# Questions at an Interface: A Nanobody Meets an ArsR-Type Domain

The target is the HTH arsR-type domain-containing protein, and the binder is a nanobody. Each is numbered sequentially along the chain shown.

Target: MTTATQPSKAASDDACCSTASEGGLSEEAAEQVASLLKALADPVRLRLYSAIAARGEEVCVCDIPDVGVAQPTVSHHLRKLRDAGLVDCERRGTWVYYWAVPEALNAARDFMSGNAPGA

Starting binder: QVQLAESGGGLVQPGGSLRLSCSASGGIDYFTVMGWYRQAPGKQRELVASIIMAETGITNYADSVKGRFTISRDNVEKRVYLEMNNLKPEDTAVYYCNAKRPRRDYWGQGTQVTVSS

Structure prediction before any mutation:
Amino acid sequence: MTTATQPSKAASDDACCSTASEGGLSEEAAEQVASLLKALADPVRLRLYSAIAARGEEVCVCDIPDVGVAQPTVSHHLRKLRDAGLVDCERRGTWVYYWAVPEALNAARDFMSGNAPGA
Amino acid sequence: QVQLAESGGGLVQPGGSLRLSCSASGGIDYFTVMGWYRQAPGKQRELVASIIMAETGITNYADSVKGRFTISRDNVEKRVYLEMNNLKPEDTAVYYCNAKRPRRDYWGQGTQVTVSS
């Protein structure tokens, strides 16, 4: 809100010294993009995400390729991906099925390509 | 089987505000992504806003509505809302609730929003 008075003054008016939300990512957008990047900033999680996304549809946890770590560690990483919104899952009887959520990456993809800095 | 119900549309003056609401039979926890699309006469249906139903609640907006519209979810009421502020005549359209699973899109019947003086 630009209720501050003088257009040429910088001190109490945001017009001269715009906040980061005007010249870059908003606080909310930065938190969202950072959360996504943190979730993918791990080689195991990158391999798991890419394997799930490559299926183009649902995949049973039993069909996710071996990425060289023990099953409790796989479950931990899948939970981190799910918490970040990059994958989702549903238990169906004995098995859990996973799928990628490509919409979750839109803001991060746009940020890295320079197309939507204030997203 | 799954039915989405919109509410909150209507006639409003330019600069006014409306809040759309969407619910689903059986609740909203089933869906991966929910959101709002709109279609003006003679135009294609376009995305307005979406929210990832995961814990983070990641949101996306069309450029034309950024800063004016806000999408949110209410886990207690099991609803998704679209707060529309500073409405303009070009926002006039039928607004549709949308809900997604991997191989399925679900659509509401639409609610009319008219911005006119």

Everything that follows, structures and binding changes alike, is a computational model's prediction, not a laboratory observation.

## Around the target's Leu36 and Asp88

Q: Take the starting design as the current lead and make two mutations in its second binding loop, CDR2: glycine 57 to threonine and isoleucine 58 to aspartate. Is this mutant affinity-enhancing, affinity-reducing or neutral toward the target?

A: Affinity-reducing, by prediction, so the starting design remains the current lead. There, the binder's Gly57 lies lightly against the target's Gln32, and its Ile58 lightly meets the target's Gln32, Leu36, Ala84 and Ala104. The model cannot settle how the mutant sits. A likely problem is aspartate 58, which brings a charge to a largely nonpolar patch.

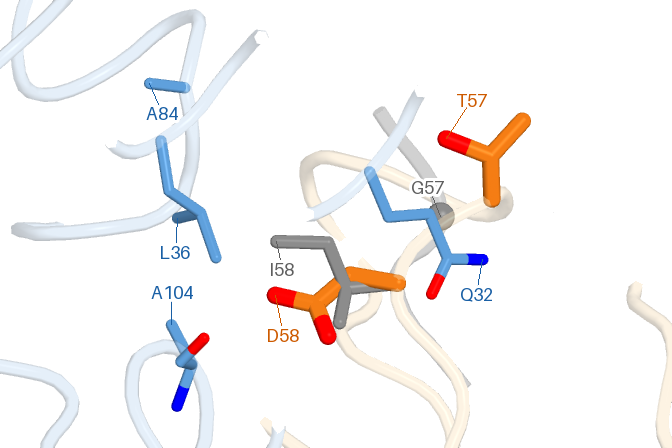
Isoleucine 58 to aspartate and glycine 57 to threonine, laid onto the earlier design's pose, with old side chains gray, new ones orange and the target's Gln32, Leu36, Ala84 and Ala104 blue. In every panel, a dashed line is a polar contact in that particular model; the text goes by what most predictions agree on, which may be fewer bonds.

Q: Now the first loop, CDR1. Do threonine 32 to asparagine and valine 33 to asparagine, made together, help the binder stick better to the target?

A: No, the prediction is weaker binding, and the current lead stands. Its Thr32 hydrogen-bonds to the target's Asp88 and Trp99 and rests against Val101, while Val33 lies against the target's Glu103. No reliable placement emerges for either asparagine. Perhaps the bulkier amide at 32 is a poor substitute for threonine's small hydroxyl, but the two mutations are not separated.

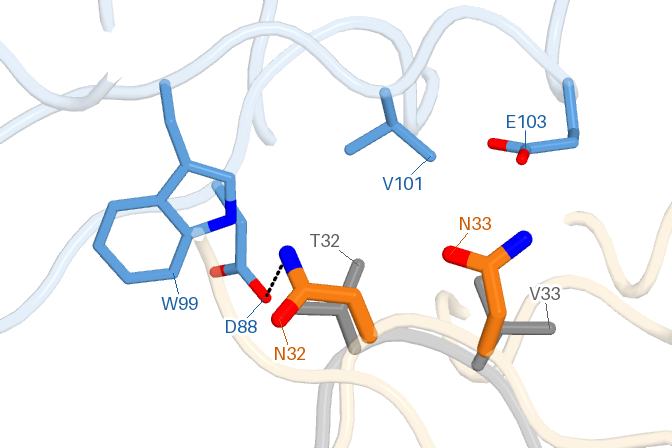
Threonine 32 to asparagine and valine 33 to asparagine, with the target's Asp88, Trp99, Val101 and Glu103.

Q: Let us touch all three loops: valine 33 to methionine, isoleucine 58 to methionine and, in CDR3, proline 102 to isoleucine. Does this make a weaker binder of the target?

A: Yes, weaker, according to the model, and the current lead is unchanged. In it, Val33 meets the target's Glu103, Ile58 makes light contact around Leu36 and Ala104, and Pro102 packs against the target's Trp99. All three replacements are nonpolar, so lost greasiness is not an obvious culprit. The mutant's position is too uncertain to say which mutation does the harm.

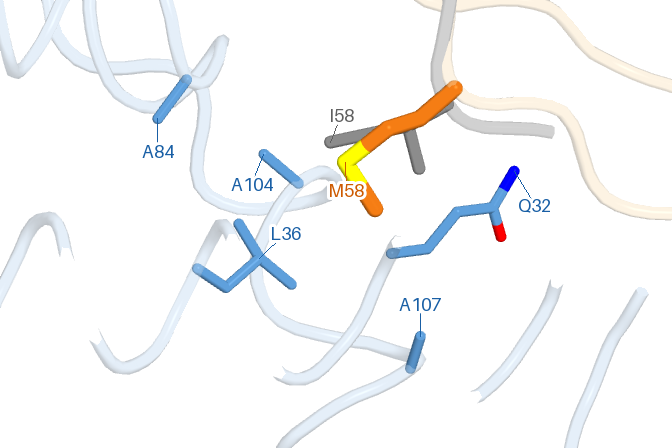
Isoleucine 58 to methionine, with the target's Gln32, Leu36, Ala84, Ala104 and Ala107.

Q: Who can tell me whether threonine 32 to serine, together with threonine 56 to isoleucine, improves the binder's affinity for the target?

A: Yes, affinity is predicted to improve, and both mutations carry forward into a new current lead. Ser32 keeps the hydrogen bonds to the target's Asp88 and Trp99 and the contact with Val101, and now also rests on Asp88. In CDR2, Thr56 met only the target's Ala84; Ile56 reaches Asp83 as well. Nearby, the binder's Ile52 gains contact with the target's Gly85. The larger nonpolar side chain at 56 probably helps, though serine's share cannot be told apart.

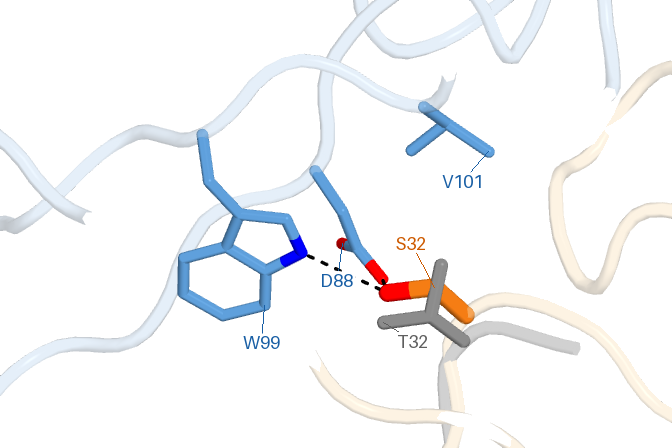
Threonine 32 to serine, with the target's Asp88, Trp99 and Val101.

## Around the target's Ala84 and Glu103

Q: Classify the next mutant, isoleucine 52 to leucine with isoleucine 56 to glutamine: affinity-enhancing, affinity-reducing or neutral?

A: Affinity-reducing, and by a large predicted margin; the current lead keeps both isoleucines. There, Ile52 packs against the target's Gly85, Glu103 and Ala104, and Ile56 against Asp83 and Ala84. The mutant has no dependable modelled position. Glutamine 56 swaps a nonpolar side chain for a polar one beside Ala84, which may contribute, but leucine 52 changes at the same time.

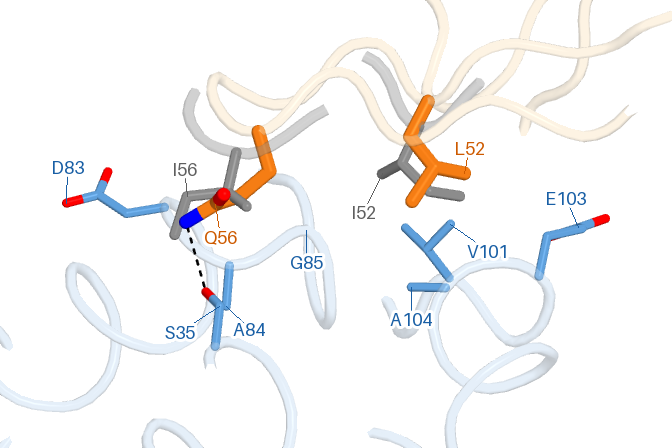
Isoleucine 52 to leucine and isoleucine 56 to glutamine, with the target's Ser35, Asp83, Ala84, Gly85, Val101, Glu103 and Ala104.

Q: Suppose we stay nonpolar: phenylalanine 31 to methionine, isoleucine 52 to leucine and isoleucine 56 to valine. Does the binder now hold the target better?

A: No, it is predicted to hold it less well, and the current lead survives. Leu52 keeps Ile52's contacts with the target's Gly85, Glu103 and Ala104. The smaller Val56 still meets Ala84 but gives up Asp83, and Met31 loses the light touch that Phe31 has on Asp88. Elsewhere, the binder's Ile58 gains Ala104, while Arg101 no longer packs on the target's Trp99. Those losses may outweigh the gain, with no single mutation to blame.

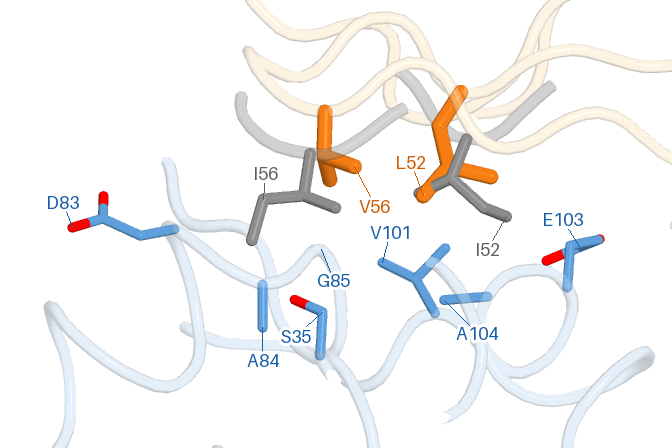
Isoleucine 52 to leucine and isoleucine 56 to valine, with the target's Ser35, Asp83, Ala84, Gly85, Val101, Glu103 and Ala104.

Q: Back to CDR1, with serine 32 to asparagine and valine 33 to phenylalanine. Is this a weaker binder of the target?

A: Yes, much weaker in the prediction, so the current lead stays put. Its Ser32 hydrogen-bonds to the target's Asp88 and Trp99, and its Val33 packs against Glu103. The model finds no trustworthy arrangement for the pair of replacements. Both are larger than what they replace, and crowding is a reasonable suspicion.

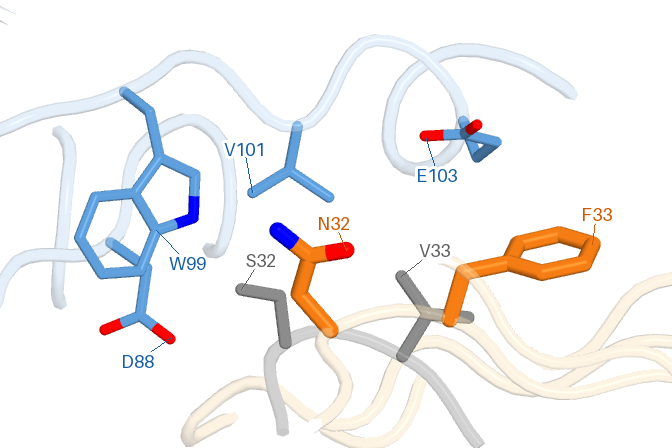
Serine 32 to asparagine and valine 33 to phenylalanine, with the target's Asp88, Trp99, Val101 and Glu103.

Q: What about the edges of the contact, phenylalanine 31 to glutamine and threonine 59 to isoleucine? Does affinity for the target improve?

A: No, affinity is predicted to drop, and the current lead holds. Gln31 brushes the target's Asp88 much as Phe31 does, and Ile59 adds a faint touch on Ala119 to the one on Gln32. The neighbors shift more. Ser32 trades its hydrogen bond to Trp99 for one from its backbone to Asp88; Glu55 gains a backbone-to-backbone hydrogen bond with the target's Asp83; Ile58 gains Ala104. Yet Val33 loses Glu103 and Ile52 loses Gly85. With gains and losses mixed, the contacts leave the cause open.

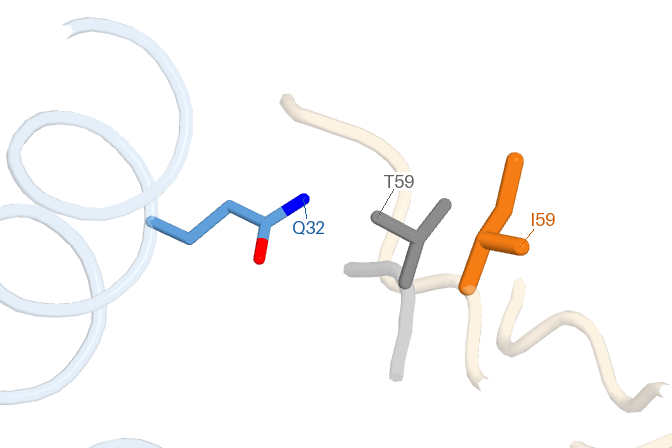
Threonine 59 to isoleucine, with the target's Gln32.

## Around the target's Glu90 and Trp99

Q: Isoleucine 58 to proline and lysine 100 to serine: affinity-enhancing, affinity-reducing or neutral?

A: Neutral, as far as the model can tell, so the current lead is kept. There, Ile58 packs on the target's Leu36. Pro58 settles for light contact with Gln32, Leu36, Ala84 and Ala104. Lys100 only grazes the target's Glu103, and Ser100 has no lasting contact. Proline is still nonpolar, which may be why this patch tolerates it.

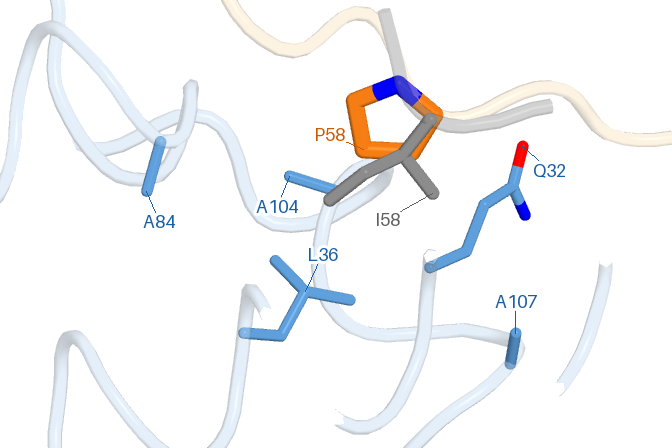
Isoleucine 58 to proline, with the target's Gln32, Leu36, Ala84, Ala104 and Ala107.

Q: Now two positive charges go from CDR3: arginine 101 to valine and arginine 103 to isoleucine. Does the binder stick better without them?

A: No, predicted binding becomes far worse, and the current lead keeps both arginines. Arg101 forms a salt bridge with the target's Glu90 and packs on Trp99, despite lying near the like-charged Arg92. Arg103 forms a salt bridge with the target's Glu57. Neither valine nor isoleucine can replace those charge pairs, which probably explains much of the loss, even though the mutant's own pose is unclear.

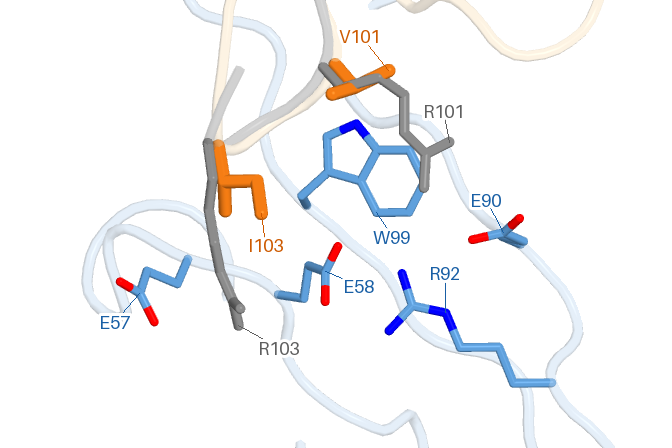
Arginine 101 to valine and arginine 103 to isoleucine, laid onto the earlier design's pose, with the target's Glu57, Glu58, Glu90, Arg92 and Trp99.

Q: Isoleucine 52 to leucine returns, this time with glutamate 55 to aspartate. Does that weaken the binder?

A: Yes, greatly, by prediction; the current lead is retained. Its Ile52 packs on the target's Gly85, Glu103 and Ala104, while Glu55 sits near Asp83, a like charge. Aspartate is shorter but just as negative, so the mutation does not remove that awkward pairing. With no firm modelled pose, the size of the loss goes unexplained.

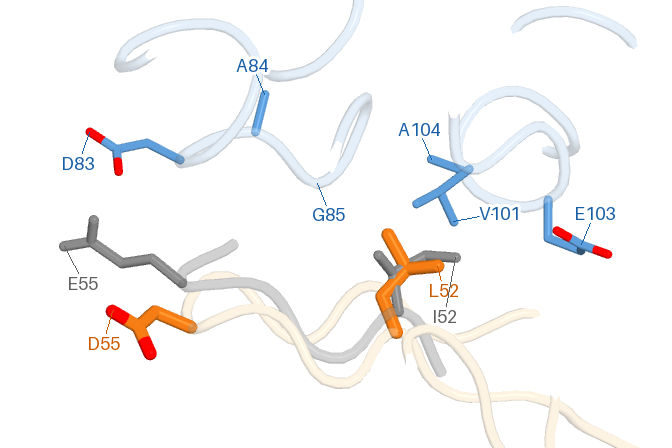
Isoleucine 52 to leucine and glutamate 55 to aspartate, with the target's Asp83, Ala84, Gly85, Val101, Glu103 and Ala104.

Q: Can anyone say whether isoleucine 52 to alanine with proline 102 to serine raises affinity for the target?

A: It does not; affinity is predicted to hold steady, and the current lead remains. Ala52 loses the steady contacts of Ile52. Ser102 keeps Pro102's packing against the target's Glu58 and Trp99 and adds a hydrogen bond to Glu58. The binder's Ile58 also picks up Ala107, and Arg101 moves away from the like-charged Arg92. Perhaps these gains offset the smaller side chain at 52.

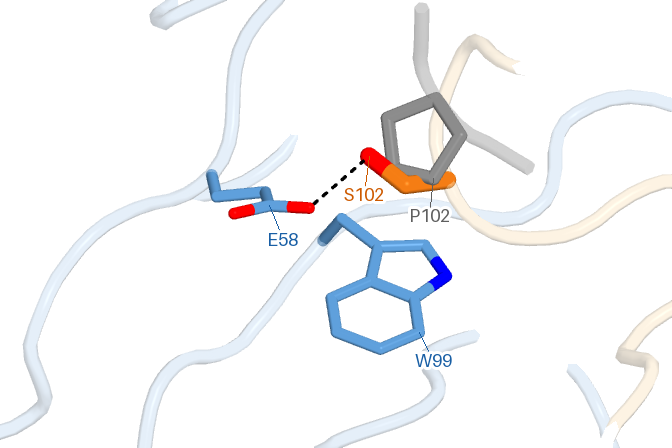
Proline 102 to serine, with the target's Glu58 and Trp99.

## CDR1, CDR2 and CDR3 side by side

Q: Classify this triple mutant: serine 32 to aspartate, isoleucine 52 to leucine, isoleucine 58 to valine. Enhancing, reducing or neutral?

A: Affinity-reducing, with a large predicted loss; the current lead is untouched. In it, Ser32 hydrogen-bonds to the target's Asp88 and Trp99, Ile52 packs around Glu103, and Ile58 on Leu36. The mutant's placement is unresolved. Asp32 would set a negative charge against the target's Asp88, a plausible source of repulsion, although three mutations share the result.

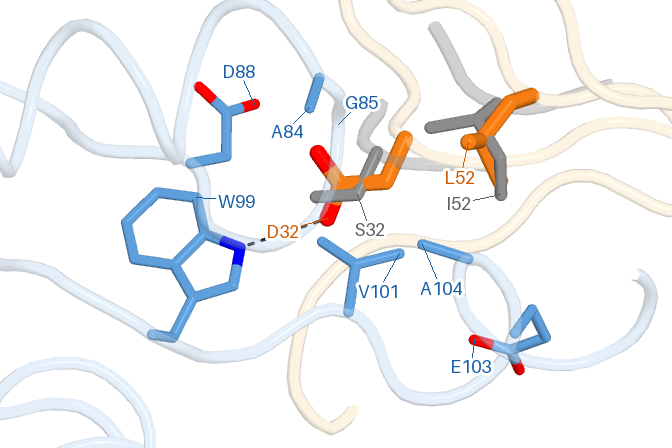
Serine 32 to aspartate and isoleucine 52 to leucine, with the target's Ala84, Gly85, Asp88, Trp99, Val101, Glu103 and Ala104.

Q: Tyrosine 30 to glycine, serine 32 to glutamate and threonine 59 to aspartate: a better grip on the target?

A: No, a much poorer one is predicted, and the current lead carries on. Tyr30 and Thr59 touch the target only lightly, at Glu90 and Gln32, whereas Ser32 is well engaged with Asp88 and Trp99. No clear pose emerges for the mutant. Glu32 again offers a negative charge to the target's Asp88, so repulsion is a fair inference, but not an isolated one.

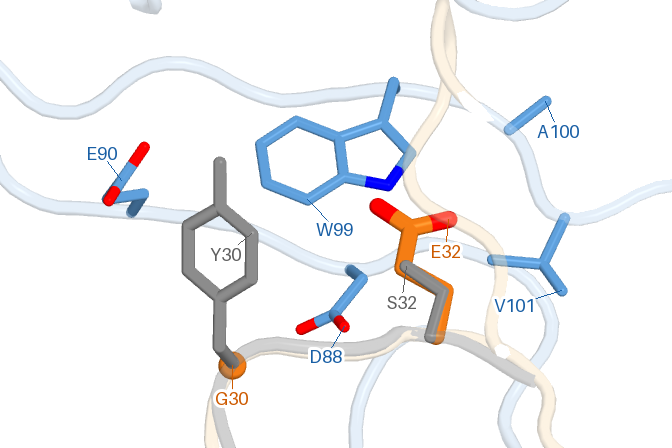
Serine 32 to glutamate and tyrosine 30 to glycine, laid onto the earlier design's pose, with the target's Asp88, Glu90, Trp99, Ala100 and Val101.

Q: Is the binder weaker with isoleucine 58 to tyrosine, lysine 100 to aspartate and arginine 101 to methionine?

A: Yes, far weaker in the model's estimate, so the current lead stays. Ile58 packs on the target's Leu36, Lys100 skims Glu103, and Arg101 holds its salt bridge with Glu90 and its contact with Trp99. The replacements cannot be placed with assurance. Methionine has no charge to pair with Glu90, which probably costs binding; the other two mutations may add to the loss.

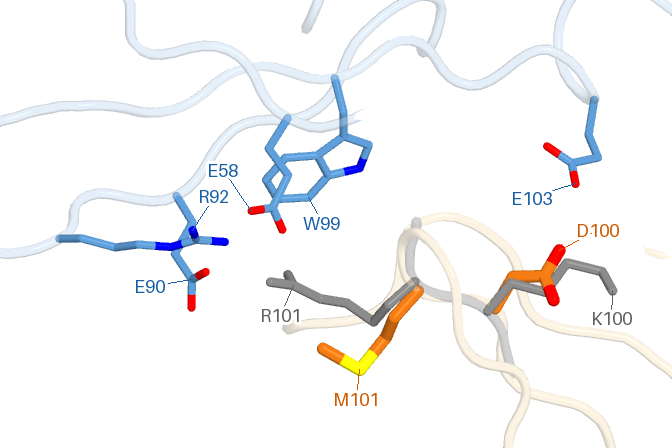
Arginine 101 to methionine and lysine 100 to aspartate, laid onto the earlier design's pose, with the target's Glu58, Glu90, Arg92, Trp99 and Glu103.

Q: Would valine 33 to tyrosine and glycine 57 to histidine improve affinity for the target?

A: No, affinity is expected to fall, and the current lead persists. Val33 packs against the target's Glu103, and Gly57 lightly meets Gln32. Both new side chains are much larger, so poor fit is possible, but the modelled pose is too vague to confirm it.

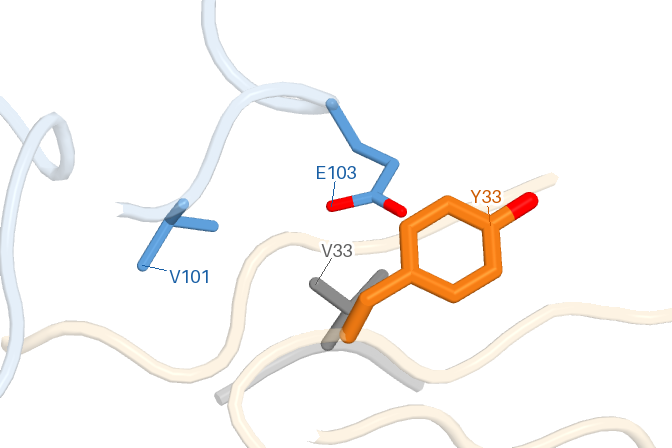
Valine 33 to tyrosine, with the target's Val101 and Glu103.

Q: Consider isoleucine 58 to valine, threonine 59 to valine and proline 102 to tyrosine. Affinity-enhancing, affinity-reducing or neutral?

A: Affinity-enhancing, with a large predicted gain; all three mutations enter a new current lead. Val58 keeps the contact with the target's Leu36, and Val59 gains a backbone hydrogen bond to Gln32. Tyr102 packs on Glu57, Glu58 and Trp99, and its side chain hydrogen-bonds to the backbone of Glu58.

Around them, Glu55 gains packing and a backbone-to-backbone hydrogen bond with the target's Asp83. Arg101's side chain gains a hydrogen bond to the backbone of Cys89 and leaves the like-charged Arg92, while Ser32 loses its hydrogen bond to Trp99. Tyrosine's large aromatic side chain probably contributes, but the gain belongs to the trio.

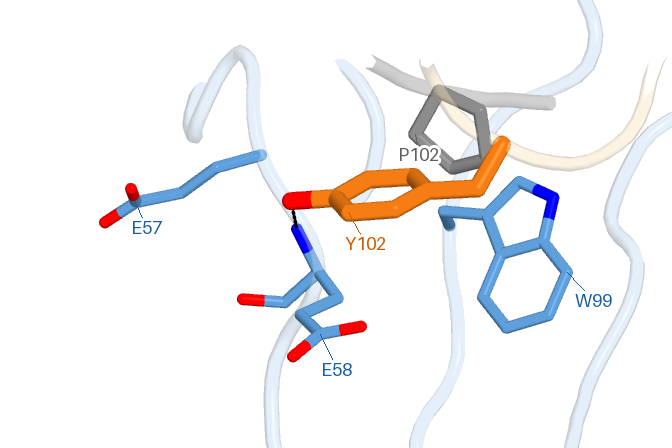
Proline 102 to tyrosine, with the target's Glu57, Glu58 and Trp99.

Q: Finally, valine 58 to alanine and tyrosine 102 back to proline, with valine 59 left alone. Does the binder stick better?

A: No, predicted binding is far worse, and the current lead keeps Val58 and Tyr102. The smaller Ala58 gives up the target's Leu36 and rests on Gln32 instead. Pro102 still meets Glu58 and Trp99 but loses Glu57 and the hydrogen bond to Glu58's backbone. Ser32 regains its hydrogen bond to Trp99, while Arg101 loses the one to Cys89's backbone and returns near Arg92. The loss probably reflects the smaller contact surface at 58 and 102, in proportions we cannot assign.

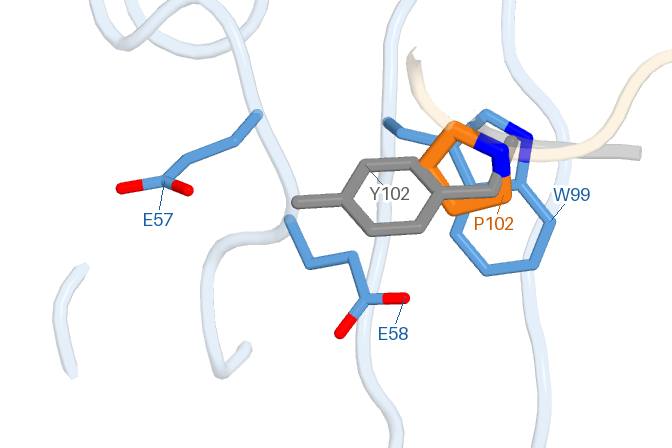
Tyrosine 102 to proline, with the target's Glu57, Glu58 and Trp99.

## The whole interface

The overall best design carries serine 32, isoleucine 56, valine 58, valine 59 and tyrosine 102. It is predicted to bind far better than the start, with moderate confidence in its modelled interface.

Final binder: QVQLAESGGGLVQPGGSLRLSCSASGGIDYFSVMGWYRQAPGKQRELVASIIMAEIGVVNYADSVKGRFTISRDNVEKRVYLEMNNLKPEDTAVYYCNAKRYRRDYWGQGTQVTVSS

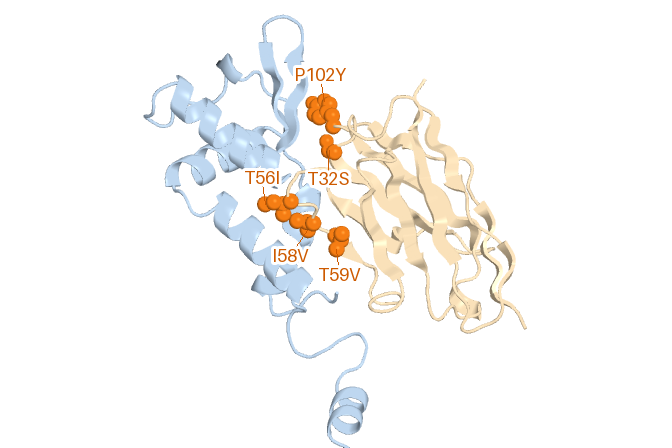
The whole final complex, with the target pale blue, the binder pale orange and the side chains that differ from the start shown as orange spheres.

## What this target wants from a binder

The predictions favor a small hydroxyl side chain at binder position 32, facing the target's Asp88. Asparagine, aspartate and glutamate there all appear in weaker mutants, always with partners. Next door, valine 33 is the safe choice beside Glu103: asparagine, methionine, phenylalanine and tyrosine all come with losses, again never alone.

In CDR2, isoleucine 56 suits the ground around Ala84 and Asp83, and a modest nonpolar residue at 58 suits Leu36. Valine 58 belongs to the best design, yet also to a much weaker mutant, so its company matters. Valine 59 is favored only as part of a successful trio. At 52, keep isoleucine: leucine appears only in weaker mutants, though alanine is tolerated alongside serine 102, so bulk there may not be essential.

In CDR3, the predictions favor arginine at 101 and 103, to pair with the target's Glu90 and Glu57. Tyrosine at 102 makes fuller contact with Glu57, Glu58 and Trp99 than proline does, though its separate contribution remains untested.

Above all, avoid placing new negative charges near the target's acidic residues, or giving up the arginines that answer them.